A minibinder against an actinomycete DUF35 domain protein

The starting design is a 76-residue minibinder that sets its first helix and third strand against a sheet of the target, a DUF35 domain-containing protein from Actinomycetes. All structures and effects here come from computed predictions and may not reflect real binding.

Target: MKLDKGIDTPPALPTPAPMIDADSAAFWAATCDGRLMLGFCTACGEHFFYPRPLCPLCGAWDATLRESAGLGVVHSWTTVYHGVDEYADTGPYMLAYVTLDEGPTLLTNIVECANGIAVNDLVEVVFHRTAAAAALPRFRPVHGGEGL

Starting binder: GRRVLVSNFSPEVFAELVETPDPRELLRRNGATLVFVDDDRKTVALVRRGDDGEEEYAEVHLPDELFDAFKAAVEQ

This is the structural model for those sequences.
Amino acid sequence: MKLDKGIDTPPALPTPAPMIDADSAAFWAATCDGRLMLGFCTACGEHFFYPRPLCPLCGAWDATLRESAGLGVVHSWTTVYHGVDEYADTGPYMLAYVTLDEGPTLLTNIVECANGIAVNDLVEVVFHRTAAAAALPRFRPVHGGEGL
Amino acid sequence: GRRVLVSNFSPEVFAELVETPDPRELLRRNGATLVFVDDDRKTVALVRRGDDGEEEYAEVHLPDELFDAFKAAVEQ
């Protein structure tokens, strides 16, 4: 009999399909290729979330898409004990804001975190496929030398 | 008997809490009460009455600056 530390992890999170519309289509398409896209304003040099042509920070009509490195830190978090809809039977899961190295802060889940997390922990993006043509960007702790 | 509290903050309420410039106004607007703060864990615990009449409870882990703002709001 083999028990590894995976026995202690929470159940896998569901992957509900996002609503995809004209404004979000490019973002979701990129997630299928493992790419997290941000808005980037060439006028003020800031990244933002919600790719769109108008920069929400300075008002210039100079926004483009730019790929995030997918790295950031935990800004804040809470445990959800009783989910709704697709999450009703998952058991406890993490709801967190992650601040990307490029600046934007995203609402997401932290996964692969059996040892817990803390504010300011380093995290990296992982993509969880949905039934739609989209993958959900979620984040996991970064540990030096942990993989192989 | 004691009440069983259920932590079920929606993403929208969590977002409001994290982004608030004014914790006291946020608590008043949401009908929420700060039931304790934990300096060691930088955690605030909140209770409010949900739409079904049950009390909702959550513990939220915050960056230092936001934690300090919530802590300051408790004295009033």

On binder helix 1, Phe14 nestles among the target's Ser76, Trp77, Thr78, Leu95, Ala96, Tyr97 and Leu107, while Pro11 meets Leu95, and Ala15 and Val18 meet Tyr97. On binder strand 3, Glu59 and His61 make backbone hydrogen bonds with target Thr78 and Trp77. Binder loop residues Val6, Ser7 and Pro63 touch His82, Tyr81 and His75, respectively. Throughout, residues cited from 75 upward are the target's, and the rest are the binder's. Each mutant is built on and compared with the working design, the best so far.

Problem. Is predicted binding enhanced by Phe14Trp?

Solution. No, it is essentially unaltered, and Phe14 stays. Tryptophan holds none of phenylalanine's contacts steadily, and the binder docks differently. The larger ring may not fit the original site, so the similar result says little about tolerance there.

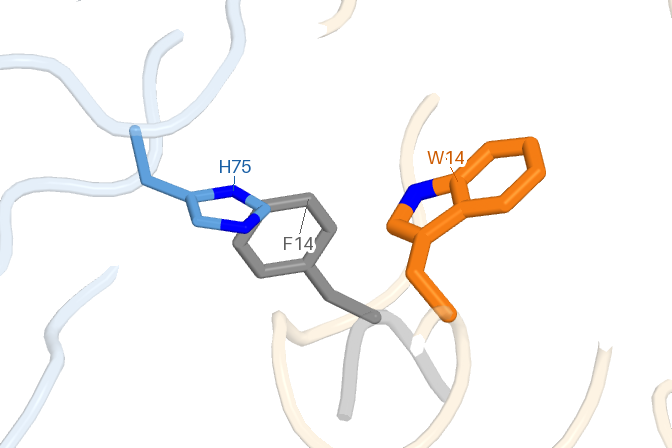
Phe14Trp near target His75, with the old binder overlaid on the new pose, the old side chain gray, the new one orange and the target blue. The close-ups each come from a single predicted structure, whose polar contacts are dashed; a bond that most other predictions lack is treated as absent in the text.

Problem. What's the likely effect of Pro11Ile?

Solution. Likely a gain in binding, and this becomes the working design. Proline touches only target Leu95, whereas isoleucine also reaches Val80. The pose shifts and Ala15 leaves Tyr97, but the longer hydrocarbon side chain plausibly covers this nonpolar patch better.

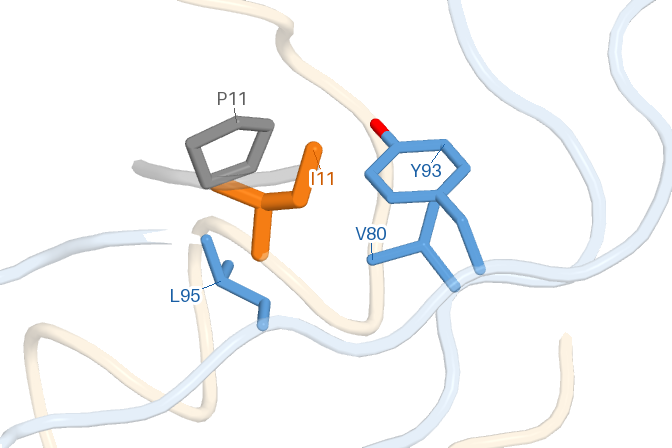
Pro11Ile with target Val80, Tyr93 and Leu95, the old binder overlaid on the new pose.

Problem. Predict the outcome of Phe9Leu, Glu19Phe and Leu34Ile together on complex formation.

Solution. Complex formation is predicted to be strongly favoured, and all three are carried forward. Neither loop position 9 nor strand position 34 holds a steady target contact, before or after. Nor does Glu19 on helix 1, but Phe19 lies against target His75, Tyr97 and Thr105. As the pose shifts, Ala15 regains Tyr97 and Val18 adds His75 and Ser76. An aromatic ring should suit these ring-bearing neighbours, though this mutant cannot apportion the credit.

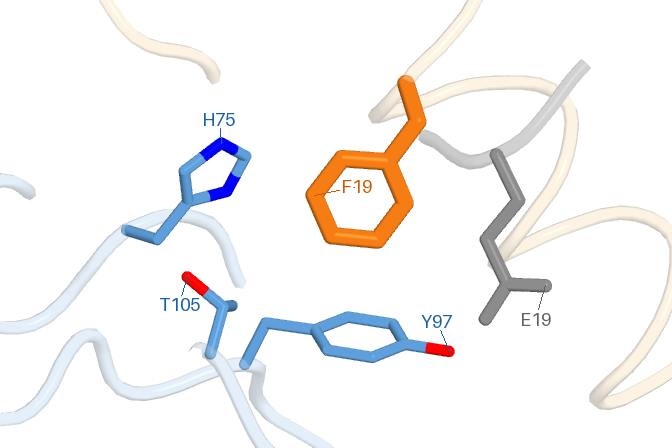
Glu19Phe with target His75, Tyr97 and Thr105.

Problem. Is the Leu26Phe mutant expected to keep, gain or lose binding?

Solution. It is likely to gain binding, and Phe26 joins the working design. Neither side chain at this helix 2 position steadily touches the target, so the contacts leave the gain unexplained.

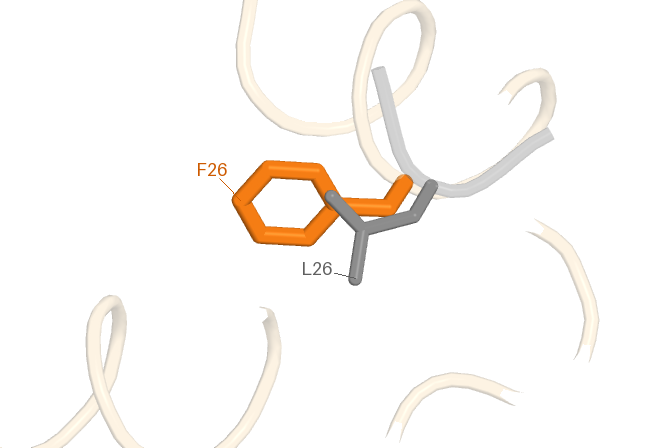
Leu26Phe, with no target residue near enough to draw.

Problem. Does predicted binding survive Ala15Met intact?

Solution. No, it weakens, and Ala15 remains. Methionine keeps alanine's contact with target Tyr97 and adds Leu107, but Val18 loses Ser76 and Phe19 loses Thr105. The longer side chain may prop helix 1 away from the sheet.

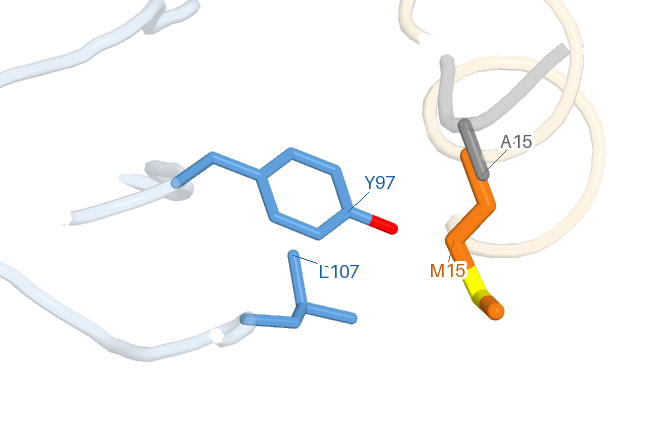
Ala15Met with target Tyr97 and Leu107.

Problem. Verdict on Val18Ile?

Solution. Predicted to be detrimental, so it is dropped. Both residues touch target His75, Ser76 and Tyr97. Ile11 settles against Leu107, but Ala15 parts from Tyr97 and Phe19 from Thr105, suggesting that even one extra carbon disturbs the helix's fit.

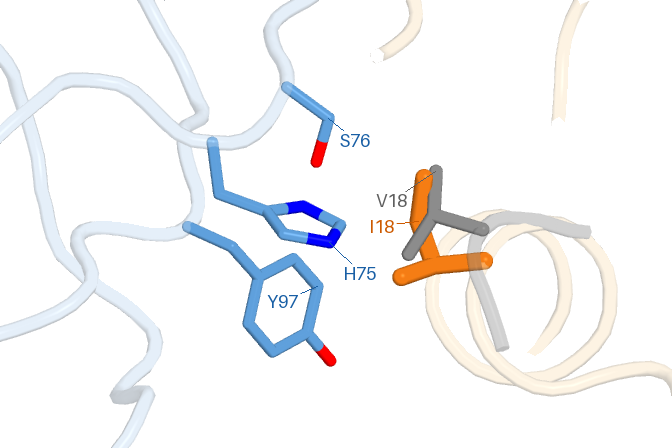
Val18Ile with target His75, Ser76 and Tyr97.

Problem. Is predicted binding enhanced by combining Asn8Leu, Ala15Val and Leu62Trp?

Solution. No, it is greatly diminished, and none is kept. Loop residue Asn8 rests on target Val80 and hydrogen-bonds to the Tyr81 backbone, whereas leucine merely grazes Val84. Val15 only brushes Tyr97 and Leu107, and position 62 on strand 3 stays marginal to His75 and Val119. The pose shifts, with Phe14 gaining Ser76 and Phe19 losing Thr105. The missing hydrogen bond and the added bulk could each contribute.

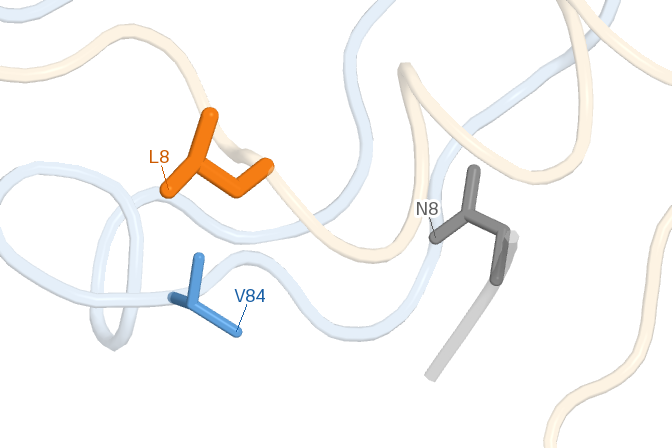
Asn8Leu near target Val84, the old binder overlaid on the new pose.

Problem. What's the likely effect of Phe19Ile?

Solution. Likely a large loss in binding, so Phe19 stays. Isoleucine keeps no steady hold on target His75, Tyr97 or Thr105, and Ser76 touches Phe14 instead of Val18. Being nonpolar is apparently not enough: this site seems to need the ring's reach and flat face.

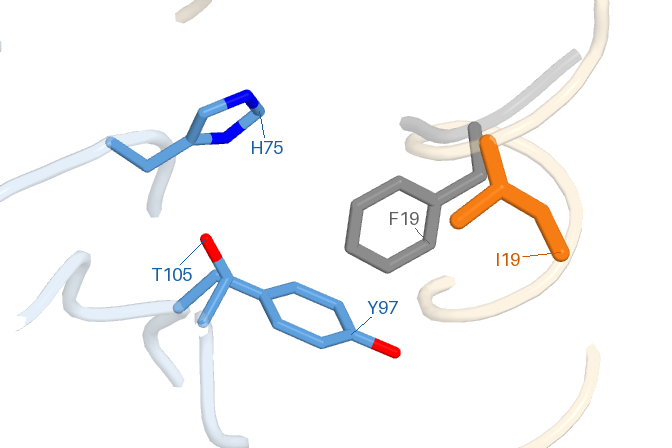
Phe19Ile with target His75, Tyr97 and Thr105.

Problem. Predict the outcome of Val6Ala on complex formation.

Solution. It is predicted to leave complex formation about unaffected, and is not adopted. In the working design, valine only skims target His82, and alanine skims Tyr81 and His82. This loop side chain probably contributes little.

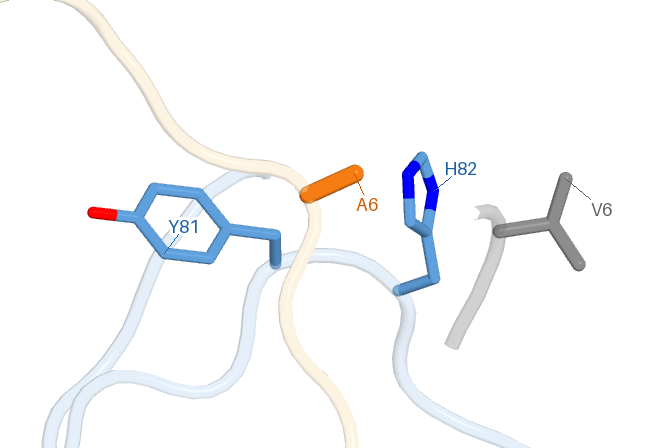
Val6Ala with target Tyr81 and His82, the old binder overlaid on the new pose.

Problem. Is the Val18Leu mutant expected to keep, gain or lose binding?

Solution. It is likely to lose a great deal, and Val18 stays. Leucine meets the same target His75, Ser76 and Tyr97. Phe14 picks up Ser76, but Ala15 loses Tyr97 and Phe19 loses Thr105, as with isoleucine. Both results suggest a space sized for valine.

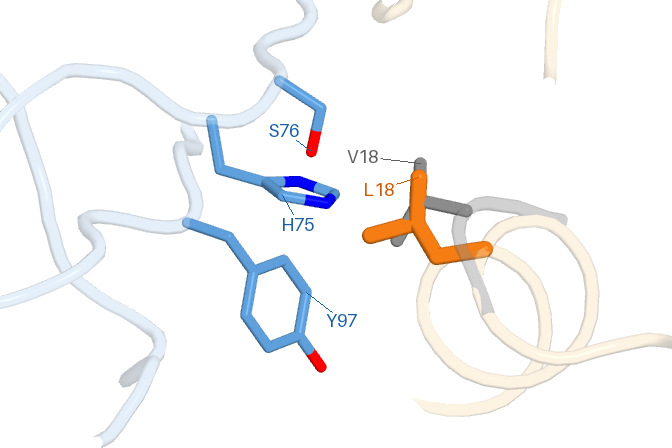
Val18Leu with target His75, Ser76 and Tyr97.

Problem. Does predicted binding survive Ile11Lys, Phe19Leu and Ala58Arg intact?

Solution. No, it weakens sharply, and the set is discarded. In the working design, Ile11 lightly touches target Leu95 and Leu107, Phe19 covers His75, Tyr97 and Thr105, and Ala58 on strand 3 grazes Thr78. The mutant cannot be placed reliably, so its contacts are unknown. Losing the ring or putting charge beside nonpolar residues could be responsible.

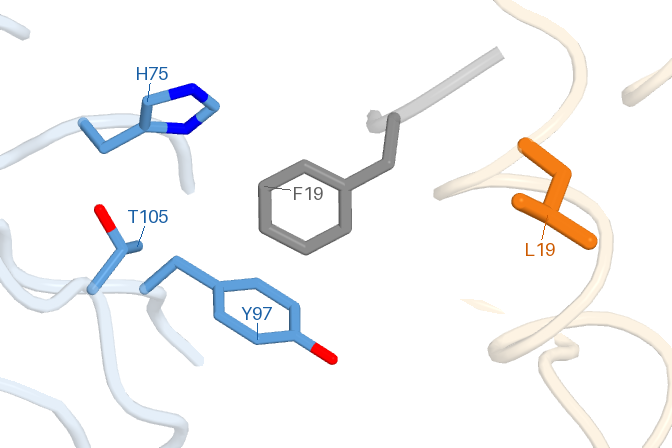
Phe19Leu with target His75, Tyr97 and Thr105, the mutant overlaid on the earlier pose.

Problem. Verdict on Ile11Met, Val60Phe and Leu62Ser together?

Solution. Predicted to be highly detrimental, so none is retained. The original residues make only glancing target contacts: Ile11 with Leu95 and Leu107, Val60 with Trp77 and Thr78, and Leu62 with His75 and Val119. No dependable docking emerges for the mutant. Changing both neighbours of His61 might disturb strand 3, but the cause is unresolved.

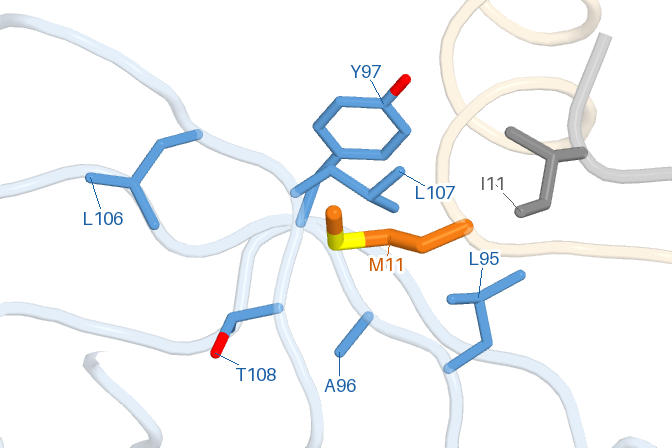
Ile11Met near target Leu95, Tyr97 and Leu107, the mutant overlaid on the earlier pose.

Problem. Is predicted binding enhanced by Ile11Leu?

Solution. No, it is essentially unaltered, and Ile11 stays. Leucine sits more firmly on target Leu95 and Leu107 than isoleucine does, without evident benefit. Either branched hydrocarbon seems to serve.

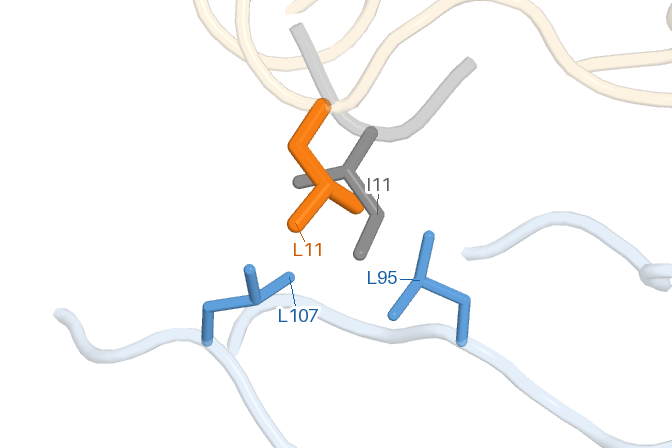
Ile11Leu with target Leu95 and Leu107.

Problem. What's the likely effect of Phe14Tyr?

Solution. Likely a loss in binding, so it is set aside. Tyrosine keeps phenylalanine's contacts and adds hydrogen bonds to target Ser76 and the backbone of Ser76 and Trp77. However, Ala15 loses Tyr97, Val18 loses Ser76 and Phe19 loses Thr105. The new bonds may not repay burying a polar group and unsettling the helix.

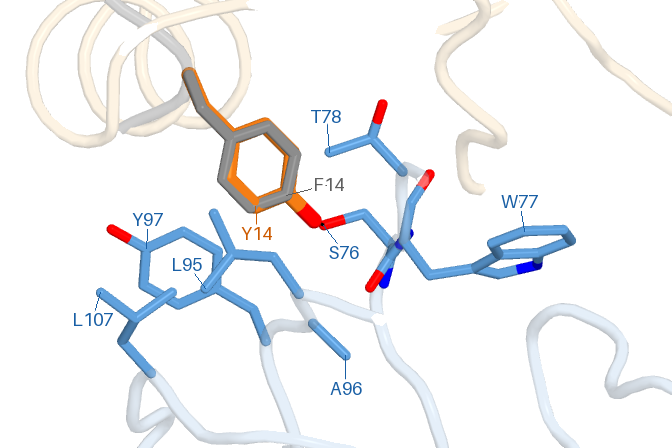
Phe14Tyr among target Ser76, Trp77, Thr78, Leu95, Tyr97 and Leu107.

Problem. Predict the outcome of Asn8Ile on complex formation.

Solution. Complex formation is predicted to be disfavoured, and Asn8 remains. Isoleucine gives up target Val80 and the hydrogen bond to Tyr81, just brushing His82 and Val84. Ile11 gains Leu107 and Phe14 gains Ser76, but Ala15, Val18 and Phe19 lose Tyr97, Ser76 and Thr105, respectively. Asparagine's amide probably anchors this loop in a way that hydrocarbon cannot.

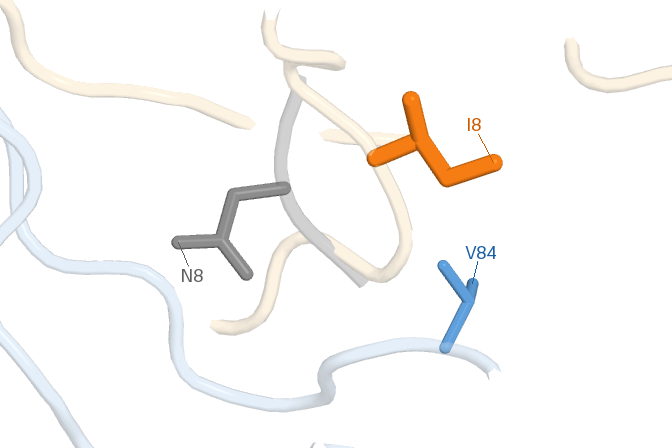
Asn8Ile near target Val84, the old binder overlaid on the new pose.

Problem. Is the Phe14His mutant expected to keep, gain or lose binding?

Solution. It is likely to lose heavily, and Phe14 stays. Histidine hydrogen-bonds to target Ser76 and its backbone but lets go of Leu95 and Leu107. Although Ser7 gains Gly83, Val18 loses Ser76 and Phe19 loses Thr105. As with tyrosine, polar bonds seem a poor exchange for nonpolar fit.

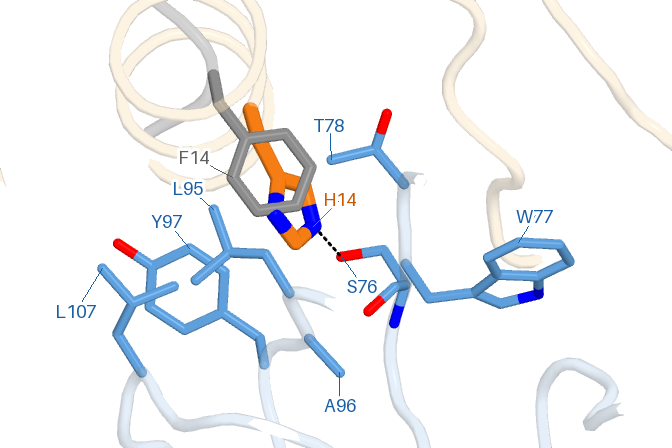
Phe14His among target Ser76, Trp77, Thr78, Leu95, Tyr97 and Leu107.

The best design overall carries Phe9Leu, Pro11Ile, Glu19Phe, Leu26Phe and Leu34Ile. It is predicted to bind far better than the starting design, with a confidently modelled interface.

Final binder: GRRVLVSNLSIEVFAELVFTPDPREFLRRNGATIVFVDDDRKTVALVRRGDDGEEEYAEVHLPDELFDAFKAAVEQ

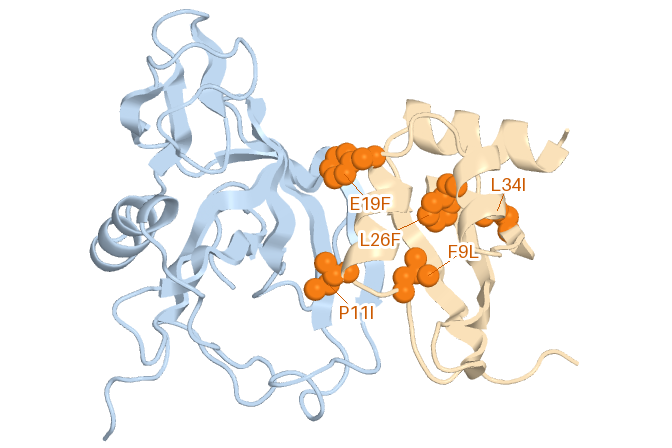
The final complex, with the target pale blue, the binder pale orange and side chains that differ from the start as orange spheres.

The predictions favour a binder whose helix lies snugly across the target's sheet, with phenylalanine at 14 between Trp77, Leu95, Tyr97 and Leu107, and another at 19 against His75, Tyr97 and Thr105. Between them, small Ala15 and Val18 do best, while position 11 takes isoleucine or leucine. Asn8 supplies a hydrogen bond to the target's Tyr81 backbone, and Glu59 and His61, never varied, hold the strand edge at Thr78 and Trp77. Phe26 is favoured without any steady target contact. The predictions argue against polar rings at 14, extra bulk at 15 or 18, and aliphatic replacements at 8 or 19.